Minibinder variants against the methyltransferase RsmD

An arginine projects from a helix in the middle of this site, with a strand and a positively charged lysine and arginine nearby. The target is the 16S rRNA (guanine(966)-N(2))-methyltransferase RsmD from Alphaproteobacteria, and the binder is a 70-residue minibinder. All structures and outcomes here are model predictions, plausible but never measured.

Target sequence: MRVVGGSLKGHALKSPASGAIRPTSDRLRETVFNILAHSYGNPVTDARVIDLFAGTGAMGIEALSRGAAFALLVDQGTEACALIRVNVTSLGLAGATRILKRDARKLGRAPETERFDLAFLDPPYNQGLVAPTLAALRGGAWLSTDALVVIEEAAQAEVAIPEGFAQIEQRCYGDTQVLFARITA

Starting binder: SPSDVRFSDELLEVYVRAMVATKAAGEPWIPINFRGDPRMIASHRQAAEYARRNGLDFTEADVEELLAQQ

Here is the predicted structure of the unmutated complex.
Amino acid sequence: MRVVGGSLKGHALKSPASGAIRPTSDRLRETVFNILAHSYGNPVTDARVIDLFAGTGAMGIEALSRGAAFALLVDQGTEACALIRVNVTSLGLAGATRILKRDARKLGRAPETERFDLAFLDPPYNQGLVAPTLAALRGGAWLSTDALVVIEEAAQAEVAIPEGFAQIEQRCYGDTQVLFARITA
Amino acid sequence: SPSDVRFSDELLEVYVRAMVATKAAGEPWIPINFRGDPRMIASHRQAAEYARRNGLDFTEADVEELLAQQ
Repeated sequence: MRVVGGSLKGHALKSPASGAIRPTSDRLRETVFNILAHSYGNPVTDARVIDLFAGTGAMGIEALSRGAAFALLVDQGTEACALIRVNVTSLGLAGATRILKRDARKLGRAPETERFDLAFLDPPYNQGLVAPTLAALRGGAWLSTDALVVIEEAAQAEVAIPEGFAQIEQRCYGDTQVLFARITA
Repeated sequence: SPSDVRFSDELLEVYVRAMVATKAAGEPWIPINFRGDPRMIASHRQAAEYARRNGLDFTEADVEELLAQQ
């Protein structure tokens, strides 16, 4: 797994199971960020990013590499949070990141001065995690006005976009779908 | 106790070496809000034990400093 674009392009992301890195995940990440740059007016530049289900931190780290100002990397897993620390430390990103070990469905209330312009949701497939995570993001006031949300799910999953968000588009890539949505209220 | 309260052996080596490098550079620990999380606490004490056995400079005192940051 590697950072695919921006200032950190080509740098490896550490994973204890490095032989399980899927080439389509790197390819999909490249595709998503190209869409953001060319179809959404490049919302990554100077953005405050929240990465929910961060895993290795790949989505948030890619955003930082491409000019995001800050990334909050959220994961519930003990090993995931440690792995995120390894990756952000080795890439010199400590000053632009924070790690939050928390259930993305139970985020609680955001600090009064913390709002995020761009959110990535890459949950484990087919677990019904998108809708409750979107509800937690809105309910806790984590997102800025008109924030963009990028959602990855299994292609055949029924993804419910709750009230307070509007789906903009859906794109399918093999067994994966990517949804783009905005907070509306 | 469950085996899921510890880092895997592969992660443990990678993690300890990253922590040693951060300490040697004099850089601050990246905050993680895991204070009071028994799995994170146990895993970090495991990391200090691994470091001690392998002659690496990451200690129980470093774990206590890290835990205090919240």

Initially, the binder's first helix lies against the target helix bearing that arginine, R85. The following loop runs along target I99 to K101, and the second helix reaches target T78, R85 and K101. Each round mutates the template, meaning the best design so far, and is compared with it.

Round 1. F7R gives a large predicted loss. Binder F7, in the loop before the first helix, rests on target T78 and A82; with arginine there, the model cannot place the binder reliably. A flexible, charged side chain is probably a poor cover for these small residues.

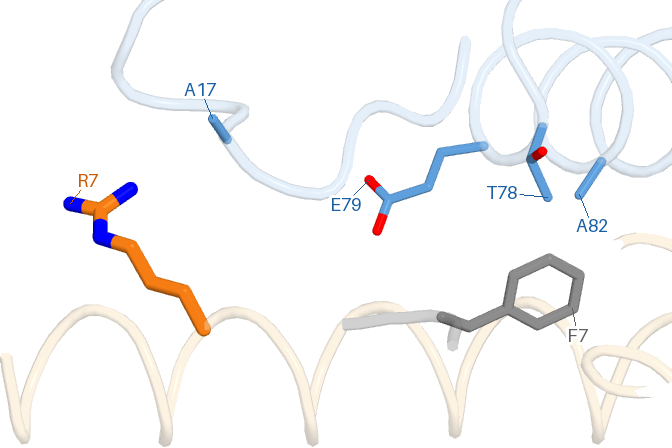
F7R overlaid on the template's pose near target T78, E79 and A82, with the old side chain gray, the new one orange and target residues blue. Here and below, any dashes link polar atoms that lie close in one sampled model; only those that persist from model to model count as bonds in the text.

Round 2. M40Q is expected to hurt badly. From the binder's second helix, M40 contacts target T78 and K101, and the variant has no dependable binding mode. Glutamine is similar in length, so its polar amide is the likely problem.

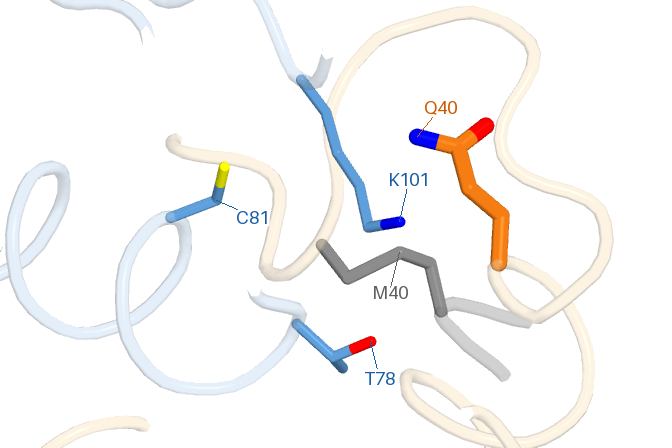
M40Q on the template's pose, with target T78, C81 and K101.

Round 3. Y15F is predicted to be strongly deleterious. Binder Y15, in the first helix, lies against target A82, R85 and V86 and hydrogen-bonds to R85. Removing just the hydroxyl leaves the pose uncertain, which suggests that this bond helps anchor the binder.

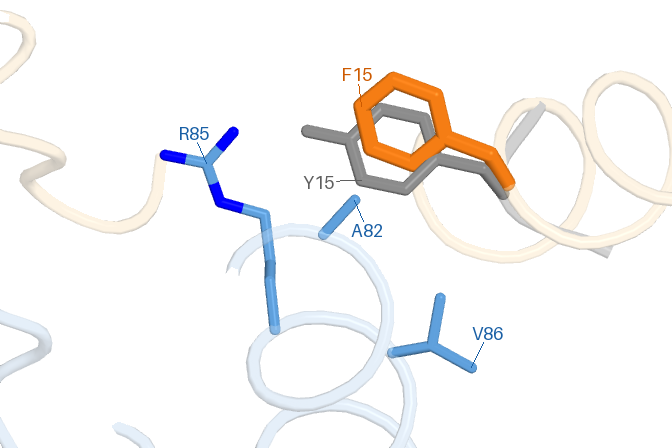
Y15F on the template's pose, with target A82, R85 and V86.

Round 4. I30A brings a predicted gain and enters the template. In the binder's long loop, I30 touches target V88, T89, A94 and I99. Alanine retains only A94 among these, along with the backbone hydrogen bond to target R85. Meanwhile, binder T22 meets target T89, and binder V14 leaves target V86. A smaller side chain may let the loop settle more comfortably.

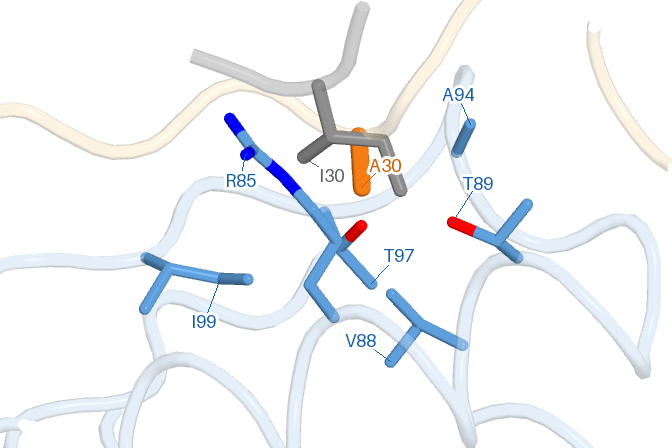
I30A among target R85, V88, T89, A94 and I99.

Round 5. For D37Q, the predicted effect is strongly negative. Binder loop residue D37 sits against target K101 and forms a salt bridge with it. Neutral glutamine cannot pair charges, which may be why no convincing complex emerges.

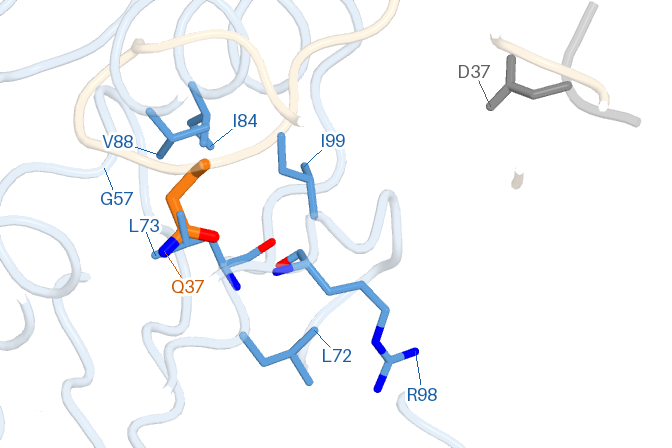
D37Q on the template's pose, with target residues including I84, V88, R98 and I99.

Round 6. L11N/W29Y/A30G is predicted to be very damaging. In the template, L11 contacts target E79, W29 grazes target T89 and A94, and A30 touches A94 while bonding to R85. The variant cannot be placed with confidence. Polarity at position 11 or a looser loop could be responsible, but the effects cannot be separated.

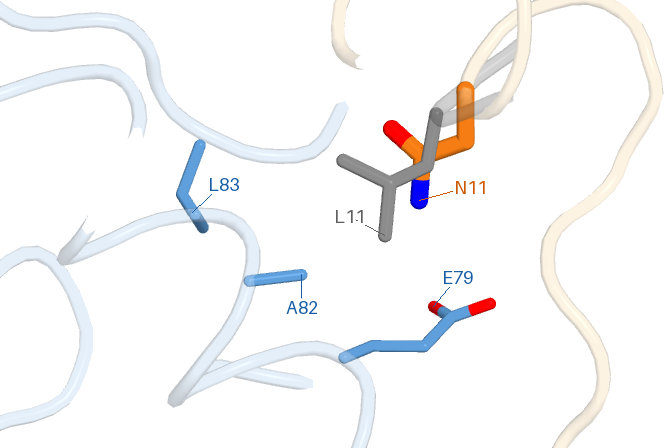
L11N on the template's pose, with target E79, A82 and L83.

Round 7. L66Y produces a large predicted loss. Binder L66, in the third helix, only brushes target R85, whereas tyrosine presses against it and the binder shifts. The larger ring may disturb the arrangement around that arginine, so an added contact need not be an improvement.

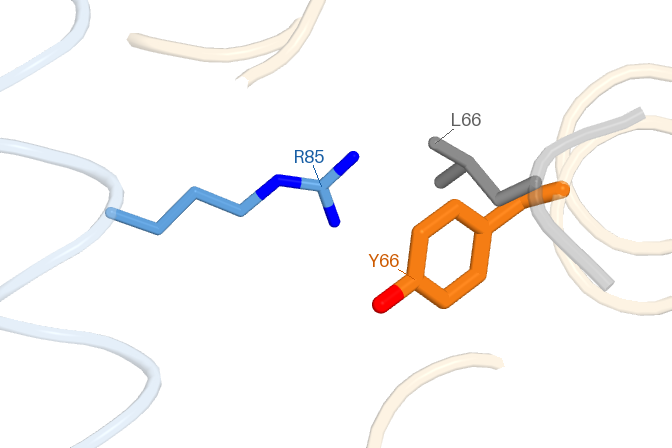
L66Y beside target R85.

Round 8. Y15P is expected to hurt severely. The ring that covers target A82, R85 and V86 disappears, along with its hydrogen bond, and no reliable pose remains. Proline probably also distorts the binder's first helix.

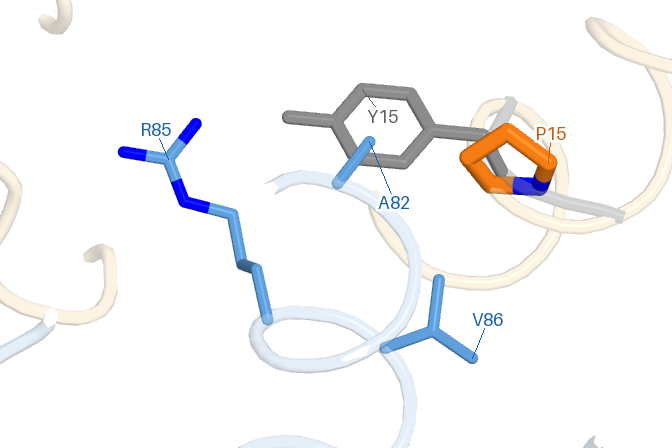
Y15P on the template's pose, with target A82, R85 and V86.

Round 9. N33D is predicted to be beneficial and is carried forward. Binder loop residue N33 already touches target L100 and pairs its backbone with that of target I99. Aspartate keeps both, extends the backbone pairing to target K101 and forms a salt bridge with target R102. Negative charge appears to suit this basic stretch.

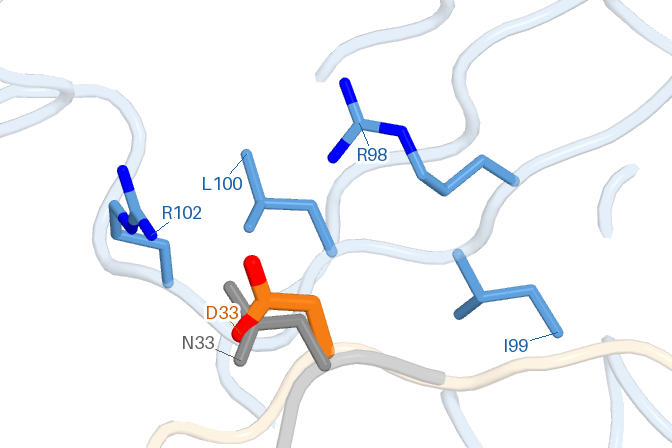
N33D with target R98, I99, L100 and R102.

Round 10. R6K is predicted to be neutral, so the template stands. Either side chain at this binder loop position only skims target E79, consistent with a peripheral swap that preserves charge.

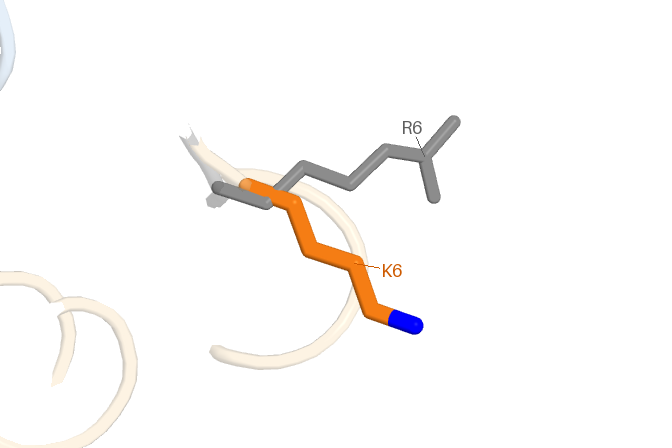
R6K, with no target residue close enough to draw.

Round 11. The predicted effect of E10I/V14Y/Y15F is strongly negative. Along the binder's first helix, position 10 loses its faint contact with target A17, while Y14 keeps target K14 and adds V86. F15 preserves the ring's packing but lacks the bond to target R85. Elsewhere, binder M19 and I32 leave target V86 and C81, respectively, and binder A30 loses a backbone bond to target T89. Given round 3, Y15F could be enough to explain the result.

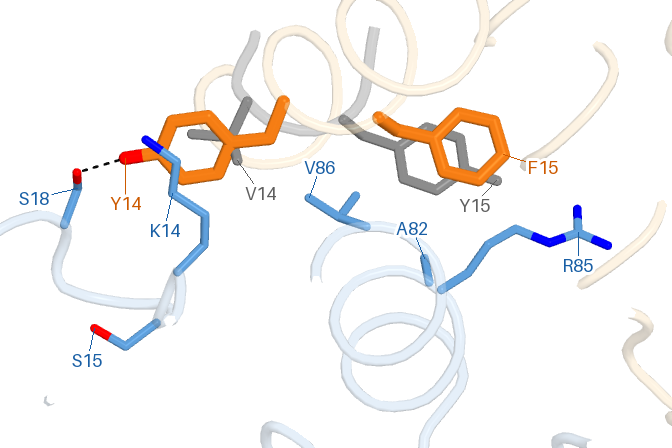
Y15F and V14Y with target K14, A82, R85 and V86.

Round 12. S8A comes with a predicted loss. This binder loop position bonds to target E79 through its backbone both before and after, although binder M19 loses contact with target V86. The local contacts do not explain the result; serine might help cap the first helix.

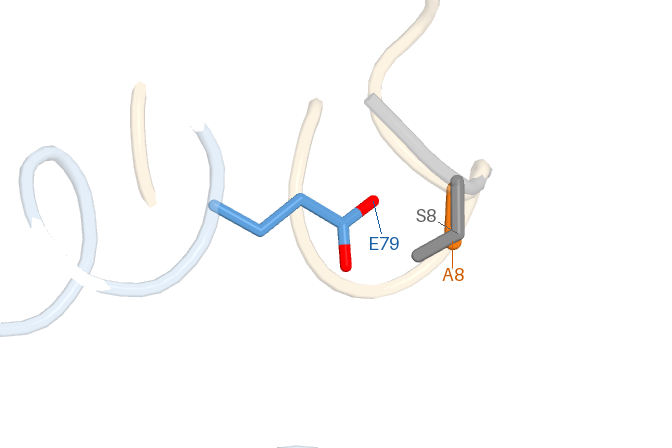
S8A beside target E79.

Round 13. Y15R/P28N/I32T is predicted to be highly deleterious. In the template, Y15 bonds to target R85, P28 lightly touches target T89 and A94, and I32 nestles against target C81, R85 and I99. The variant has no trustworthy pose. Repulsion from R85 and a less hydrophobic residue at position 32 are both plausible causes.

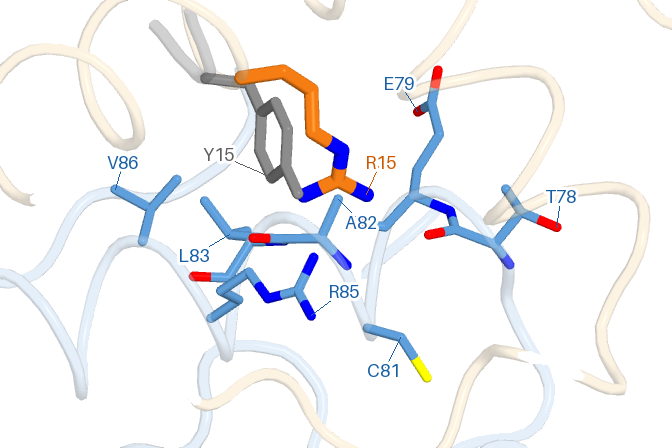
Y15R on the template's pose, with target residues including A82, R85 and V86.

Round 14. V14L/W29P/H44F is expected to help, and all three mutations join the template. Binder L14 reaches beyond target K14 to P16 and V86. Binder P29 leans on target R85, where tryptophan only grazed T89 and A94. In the second helix, F44 gives up histidine's hydrogen bond to R85 and hardly touches it. Binder V5, E10 and P31 gain contacts with target T78, P16 and R98, respectively. Lost are the binder's backbone bonds from S8 to E79 and A30 to T89, and its M19 contact with V86. Better packing may outweigh these losses, but no single mutation can take the credit.

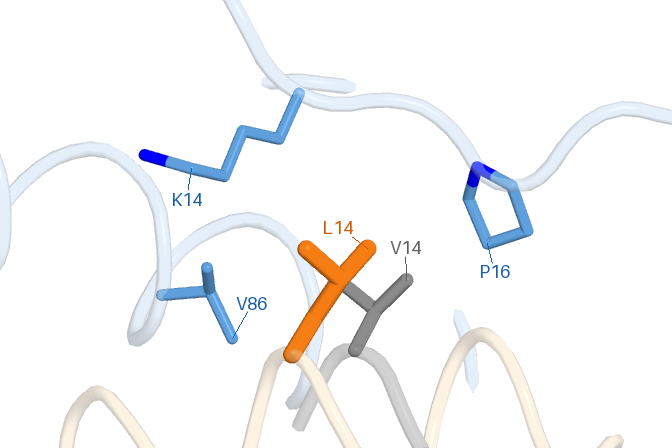
V14L with target K14, P16 and V86.

Round 15. A30S/R35E/S43F is predicted to be advantageous and is kept. Binder S30 retains alanine's contacts, regains the backbone bond to target T89 and hydrogen-bonds to both the backbone and side chain of target T97. In the same loop, E35 replaces a like-charge encounter with target R102 by a salt bridge. In the second helix, F43 covers target T78 and A82, where serine scarcely reached T78. Binder M19 and R39 pick up target T89 and T78, while binder V5, F7 and L11 lose target T78, A82 and L83, respectively. Each mutation looks chemically sensible, though their separate contributions are unknown.

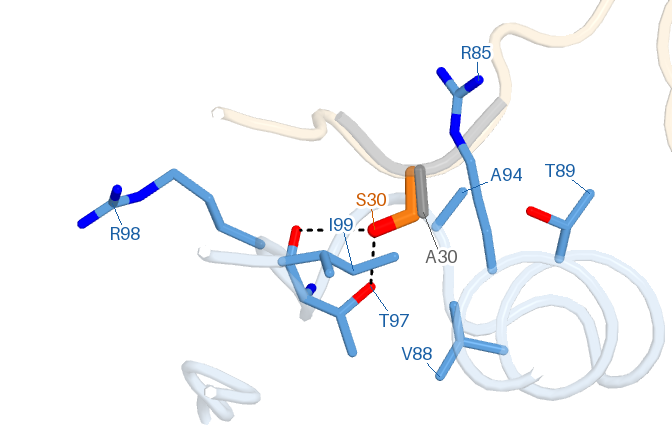
A30S with target R85, T89, A94 and T97.

The best design overall carries V14L/W29P/I30S/N33D/R35E/S43F/H44F, with a confidently modelled interface and a large predicted gain over the start.

Final binder: SPSDVRFSDELLELYVRAMVATKAAGEPPSPIDFEGDPRMIAFFRQAAEYARRNGLDFTEADVEELLAQQ

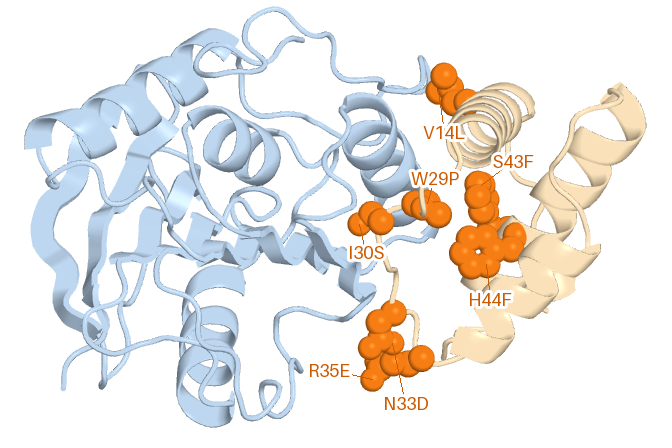
The final complex, with the target pale blue, the binder pale orange and side chains that differ from the start as orange spheres.

On the target helix, the predictions favor a tyrosine at binder position 15 that both covers R85 and hydrogen-bonds to it. They also favor hydrophobic side chains around target T78 and A82, supplied by binder F7, M40 and possibly F43. Along the target strand, they favor a loop with alanine or serine at position 30, backbone pairing through positions 31 and 33, and probably a hydrophobic residue at 32. Acidic side chains at binder positions 33, 37 and probably 35 complement target K101 and R102.

The changes to avoid, according to these predictions, are replacing binder Y15, putting charged or polar residues at positions 7 or 40, neutralizing D37, trading S8 for alanine, and crowding target R85 with a large ring at position 66.